# Shaping a nanobody against a SEA domain-containing protein

The target is a SEA domain-containing protein from Spiruromorpha.

Target sequence: MILVPSLFTATTFLAVYRFIINFTDLPYSNELRNPYTKQYIRISRQISNAFKNILASLPGQHNISIIGYRYQQVLGTLVTIEVTSRKAEPKLRKIIEKAIRTGYIGGYAVGFDGFEYYTLKGH

Starting nanobody, numbered sequentially along the chain: QVQLVETGGGLVQPGGSLRLSCTASGFDLSKSSATWYRQAPGKQRELVAVIKRKSSKTNYTDSVRGRFTISRDNTKNMVYLQMNSLKPEDTAVYYCNVSVGGSWGQGTQVTVSS

This is the structural model for those sequences.
């Protein structure tokens, strides 16, 4: 009996979604420019954990990365967050928008001014 | 659903003043930052001023700082923009927005011309 080996035809799809969100009461500081500071690490962990909780309703595993912090003259601190998923998440934008409408992500005040959303081409 | 109505625009001479009002319905303004934007013909909509939710701290784009004052009255669910020392460069349609609502109203035209 000769078994023909199956080719692994796994389609690995990594979808990356980028959000830019105004954290309205988060002061911008020099520490937030440097990812190795204690303040950067602590705040990024808090925001990442908040995103994980918001996405808990989605099946599957999601990786949350805080890409960085930048200053906008009128708005103050804008945070860039990426969500990585093994599959397309068509509901993701609406879930995050619903969270912003509550006014808070992880105890931080947030708003839609300066909000951006991108679907990055995945590999 | 959040509805925003801007009023108080008009024609004014350089150096004049106008007070813009923004009424929000379907949303409690005390729970959000409020923002004024403006859009001149052929230009992108730009941020003008913000009043933050908790501290009521304000901030402004550099071109209006010292001339414009954003304020709010949470009991009336209103946001204001007091515009003093108006310049022709301030000519635009002015829009308010609430940071957690994301809706745009019709705006109010401000024209500064001699």

Every structure and binding effect described here is computed, and none has been measured.

## Round 1

Binder S33 and G101 graze target T24 and F112 respectively, while binder N59 hydrogen-bonds to the backbone of target Q73. What does S33R + N59Q + G101D do?

It ranks far lower, with no reliable bound arrangement, so the starting design remains the current lead. All three residues grow and two gain a charge, but their effects cannot be separated here.

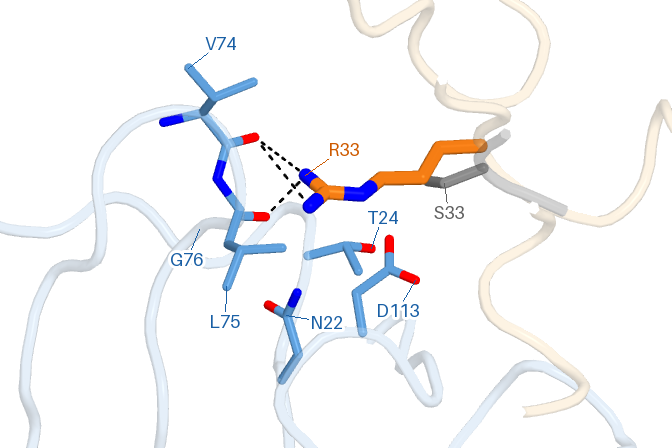
Binder edit S33R near target T24, L75 and D113, with the old side chain gray, the new one orange and target residues blue. Throughout, dashed lines are the polar contacts of just the one model drawn; the text follows the consensus of the predictions, so the two can differ.

## Round 2

In the binder's CDR2 loop, K54 brushes target D25 and Y104. In CDR3, S99 shares a backbone hydrogen bond with target F112, and V100 rests against target R101. How does K54M + S99L + V100E fare?

The trio is predicted to diminish binding greatly. Glutamate might seem a natural partner for the target's arginine, but no dependable complex emerges to show which edit does the harm.

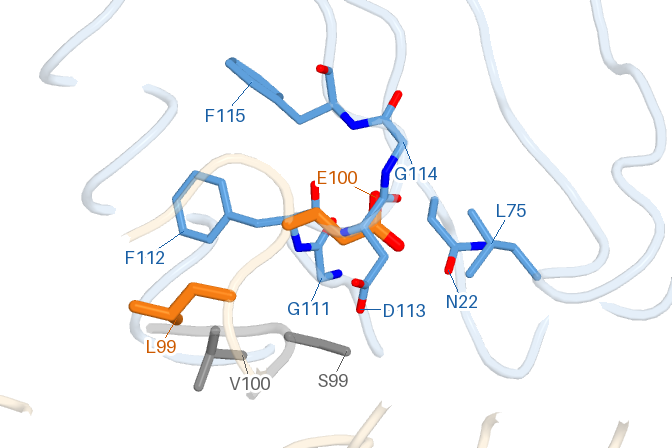
S99L + V100E, overlaid on the earlier pose, near target G111, F112 and D113.

## Round 3

What about S33R alone, replacing the CDR1 serine that just reaches target T24?

This ranks far lower and has no clear placement on the target. Arginine here is enough to cause a large loss, perhaps through its length, its positive charge or both.

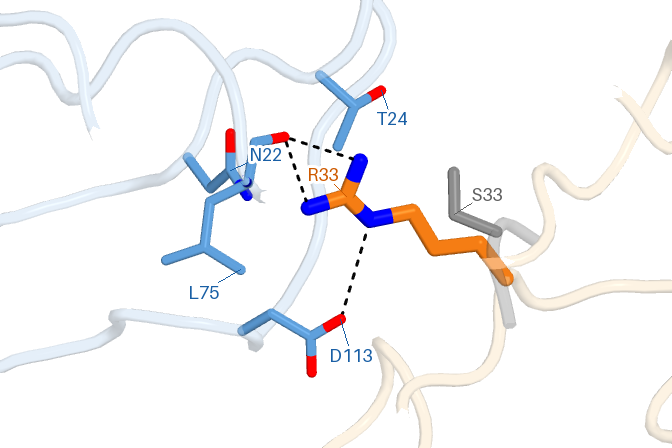
S33R beside target N22, T24, L75 and D113.

## Round 4

Binder K52, in CDR2, hydrogen-bonds to the backbone of target T24. What follows when K52E reverses its charge?

Predicted binding diminishes sharply, and the bound position becomes uncertain. Lysine can donate a hydrogen bond to a backbone carbonyl, which charged glutamate cannot. Nearby target D25 may also repel the new acid.

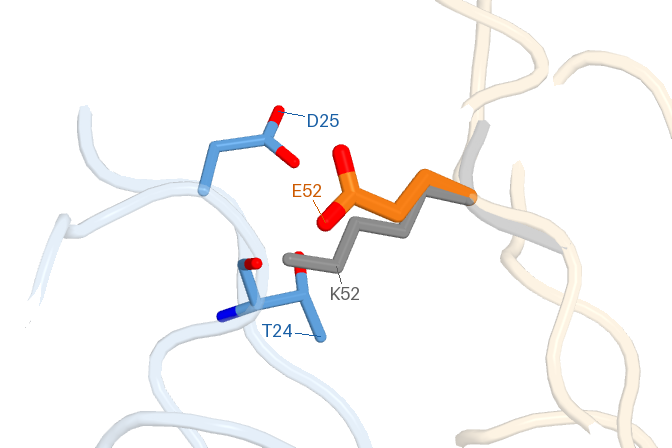
K52E, overlaid on the earlier pose, near target T24 and D25.

## Round 5

Binder S33 skims target T24, binder N59 bonds to the backbone of target Q73, and binder G102 has no regular partner. Where does S33Y + N59D + G102W rank?

It ranks much lower, without a trustworthy complex. Two large rings may crowd the interface, or aspartate may lack a needed hydrogen-bond donor, but neither possibility is isolated.

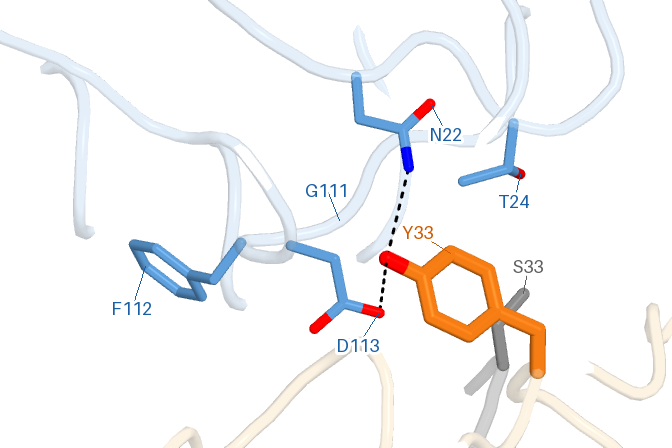
S33Y near target T24, F112 and D113.

## Round 6

Binder S99 bonds to target F112, backbone to backbone. Does it matter if S99G removes the side chain?

Yes, the edit is predicted to diminish binding severely, and the binder has no settled placement. Glycine keeps the bonding atoms, so the likely cost is a more flexible CDR3 or the missing hydroxyl.

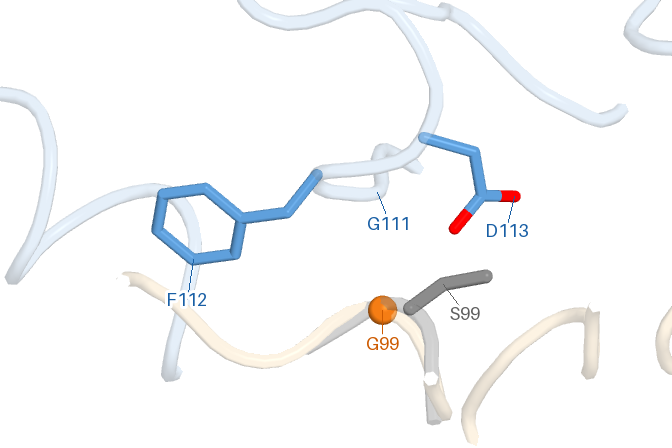
S99G beside target G111, F112 and D113.

## Round 7

Binder S55, in CDR2, makes no lasting contact with the target. What comes of S55N?

The ranking is essentially unchanged, and the edit is not kept. Asparagine finds no consistent partner either, suggesting that this position lies outside the working interface.

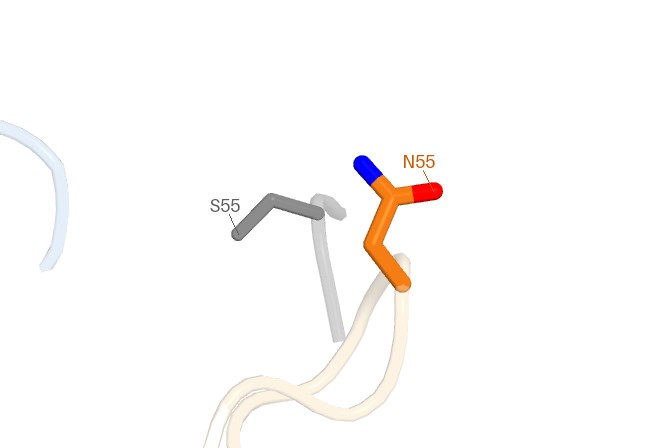
S55N, with no target residue close enough to draw.

## Round 8

S99F places an aromatic ring on the binder residue that pairs with the backbone of target F112. Does that help or hurt?

The variant ranks far lower, and no convincing complex results. The ring may be too bulky to let the two backbones meet.

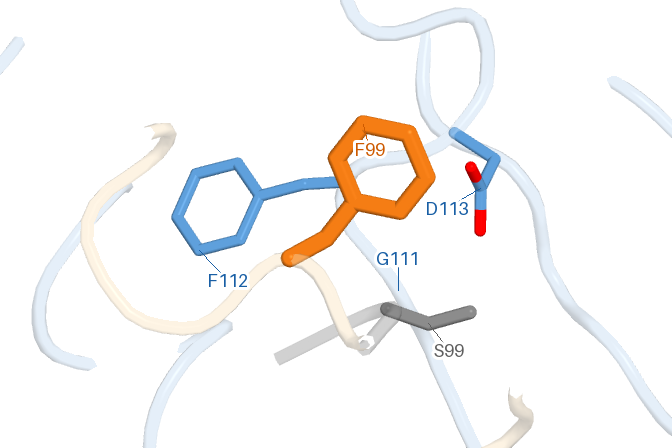
S99F, overlaid on the earlier pose, near target G111, F112 and D113.

## Round 9

Binder T35, in CDR1, sits against target D113 and hydrogen-bonds to it. What happens when T35K offers that acid a positive charge?

A large drop in predicted binding follows, leaving no reliable contacts to inspect. Opposite charges need suitable geometry, and lysine probably overshoots a partner that the short threonine already reaches.

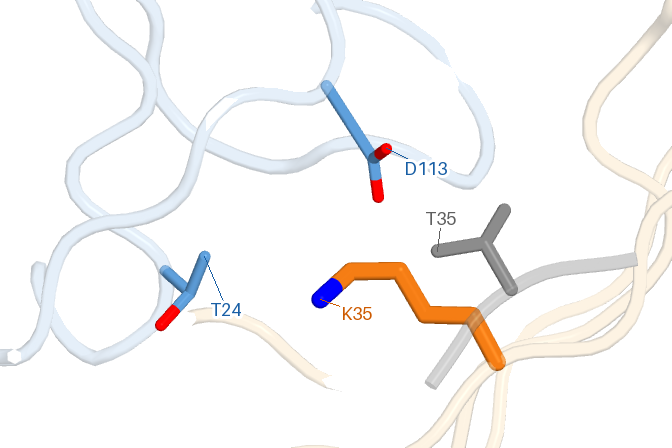
T35K beside target T24 and D113.

## Round 10

Binder T35 and S99 hydrogen-bond to target D113 and F112 respectively, and binder V100 leans on target R101. How does T35N + S99H + V100Y compare with the current lead?

It ranks far lower, with its docking unresolved. Adjacent rings could distort CDR3, and asparagine could disturb the bond to target D113, but blame cannot be assigned to one edit.

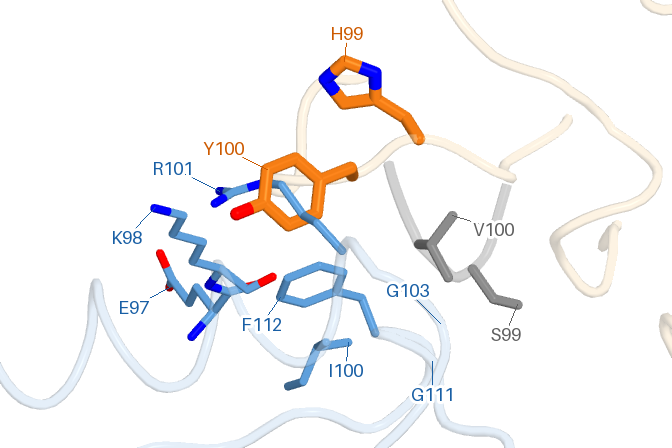
S99H + V100Y, overlaid on the earlier pose, near target I100, R101 and F112.

## Round 11

Binder G101, in CDR3, makes only glancing contact with target F112. What does adding a small polar side chain through G101S do?

It is predicted to boost binding, and this design becomes the current lead. The serine still only grazes target F112, but binder N97 gains a hydrogen bond to target D113. The benefit may be indirect, with the less flexible serine steadying the loop.

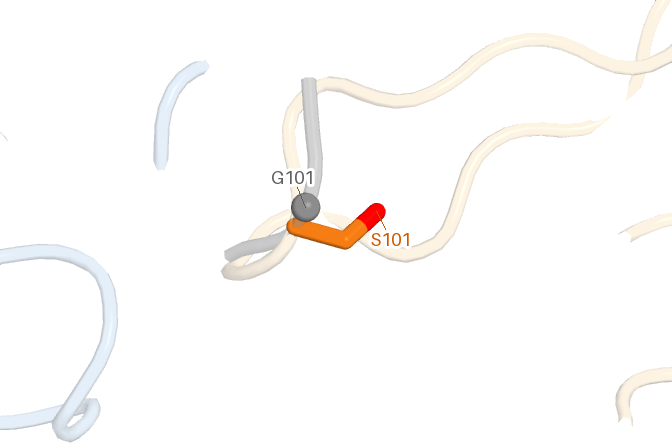
G101S, with no target residue near enough to show.

## Round 12

In the current lead, S99 hydrogen-bonds to target D113 as well as to the backbone of target F112. What is the effect of S99R?

The design ranks much lower and loses its well-defined placement. Arginine can pair with aspartate, but here it probably cannot fit into the space that serine occupies.

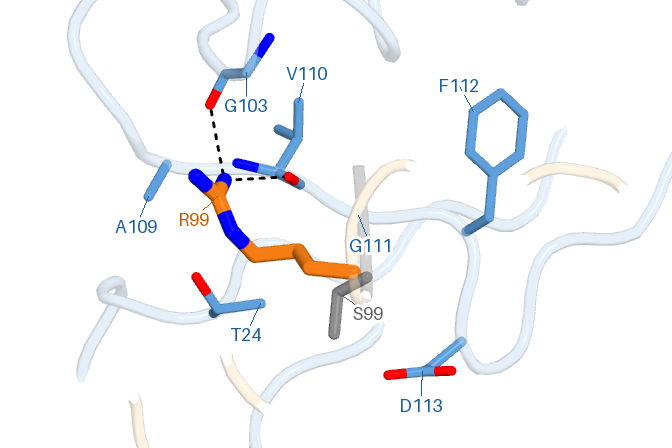
S99R near target V110, G111, F112 and D113.

## Round 13

Binder S55 has no stable partner, binder V100 now lies against target G103, and binder G102 brushes target F112. Where does S55R + V100I + G102T land?

It ranks about level with the current lead and is not adopted. Binder I100 meets target R101, binder T102 settles against target F112, and binder R55 remains unengaged. Losses may offset this packing: binder T61 and N97 give up hydrogen bonds to target Q73 and D113 respectively, and binder D62 loses its packing with target Q73.

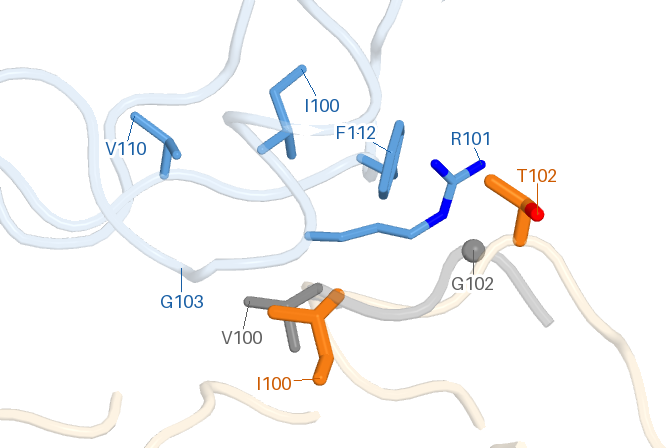
V100I + G102T near target R101, G103 and F112.

## Round 14

Binder R53, in CDR2, lies against target Y104 and hydrogen-bonds to it, while binder S33 and S101 skim target T24 and F112 respectively. What does S33T + R53P + S101E bring?

The combination is predicted to diminish binding heavily and yields no credible complex. Proline removes arginine's hydrogen-bond donors and constrains the backbone, making it a plausible culprit, though either companion edit could contribute.

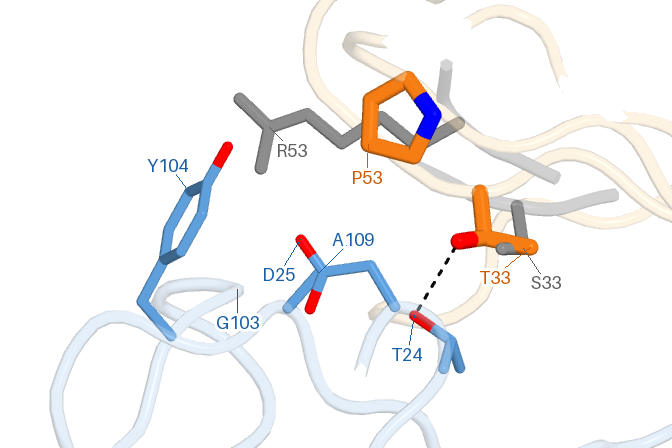
S33T + R53P near target T24, G103 and Y104.

## Round 15

Binder A34, in CDR1, has no persistent target contact. Binder V100 rests on target G103, and binder G102 just reaches target F112. How does A34V + V100I + G102T do?

It ranks higher, and all three edits join G101S in the current lead. Binder I100 and T102 again press against target R101 and F112 respectively, while binder V34 finds no partner. Binder R53 loses its packing with target Y104, and binder N97 and S99 lose hydrogen bonds to target D113.

The contacts alone do not explain the gain. Round 13 has the same CDR3 edits, so valine may support the nanobody's fold from within, or S55R may carry a hidden cost in that round.

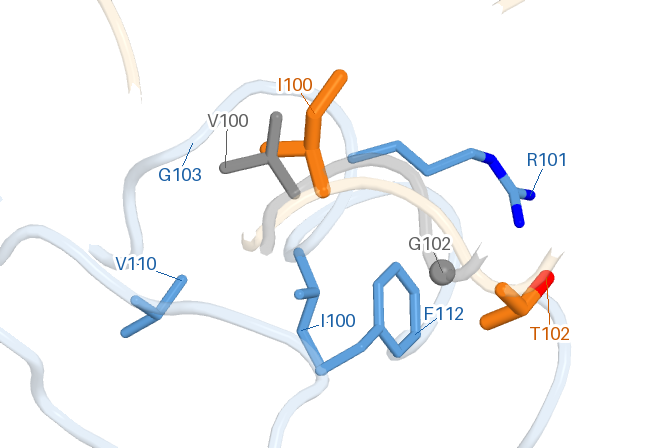
V100I + G102T beside target R101, V110 and F112.

## Round 16

S99Y keeps a hydroxyl but mounts it on a ring, at the binder's backbone link to target F112. How does that exchange turn out?

Predicted binding diminishes steeply, with no clear bound arrangement. A hydroxyl alone appears insufficient. Taken with the glycine, phenylalanine and arginine results, this suggests a need for serine's combination of small size, polarity and backbone restraint.

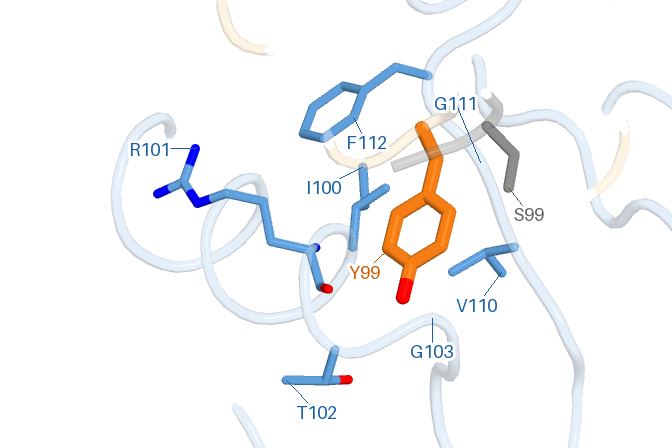
S99Y, overlaid on the earlier pose, near target R101, G103 and F112.

## Round 17

Binder S33 still makes only faint contact with target T24. What happens with a short acidic side chain, S33D?

The edit is predicted to boost binding and enters the current lead. Aspartate nestles against target T24 and hydrogen-bonds to it. Binder R53 also gains bonds to the backbones of target G103 and V110, plus contact with target A109. Meanwhile, binder K52 loses a bond to the backbone of target L75, and binder I100 parts from target R101.

Aspartate seems to fit where arginine does not, and its negative charge may help orient binder R53.

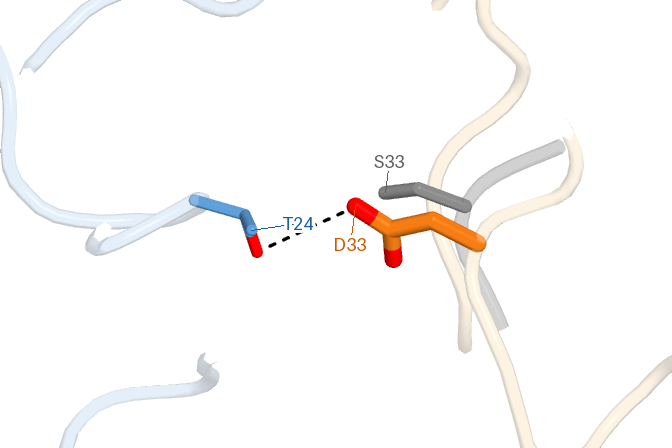
S33D beside target T24.

## The final design and what the target wants

The best design overall carries S33D + A34V + V100I + G101S + G102T. It ranks far higher than the start, and its interface is confidently predicted.

Final sequence: QVQLVETGGGLVQPGGSLRLSCTASGFDLSKSDVTWYRQAPGKQRELVAVIKRKSSKTNYTDSVRGRFTISRDNTKNMVYLQMNSLKPEDTAVYYCNVSISTSWGQGTQVTVSS

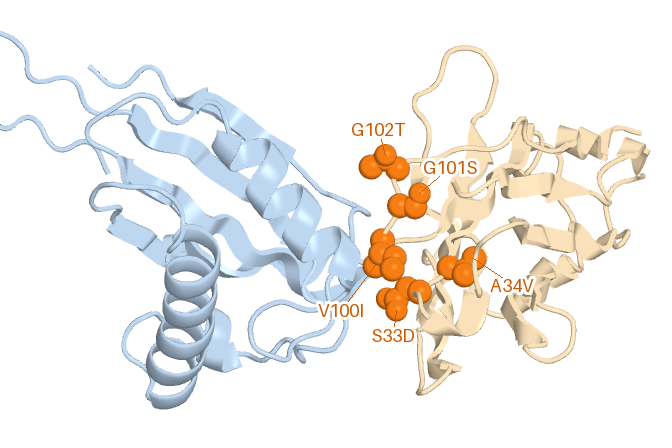
The whole final complex, with the target pale blue, the binder pale orange and side chains that differ from the start as orange spheres.

What, then, does this target want? The predictions favor closely fitted polar contacts. Binder T35, Y37 and S99 offer hydroxyls to target D113, and that serine also pairs with the backbone of target F112. Target T24 is held by a short acid at binder position 33 and a lysine at 52, while the long binder R53 reaches the backbones of target G103 and V110.

Alongside these, nonpolar binder L47 and V50 cover the patch formed by target V74 and L75, and polar binder N59, T61 and D62 hydrogen-bond to target Q73. None of these five is edited alone, so their roles rest on the modelled contacts.

The predictions also favor modest additions to the binder: serine at 101 and, as a group, valine at 34, isoleucine at 100 and a threonine at 102 that lies against target F112. Binder position 55 offers no evident gain. They disfavor arginine at 33, lysine at 35, glutamate at 52 and every replacement tried for binder S99. Above all, they argue against swapping a short hydrogen-bonding side chain for a long positive one merely because target D113 is nearby.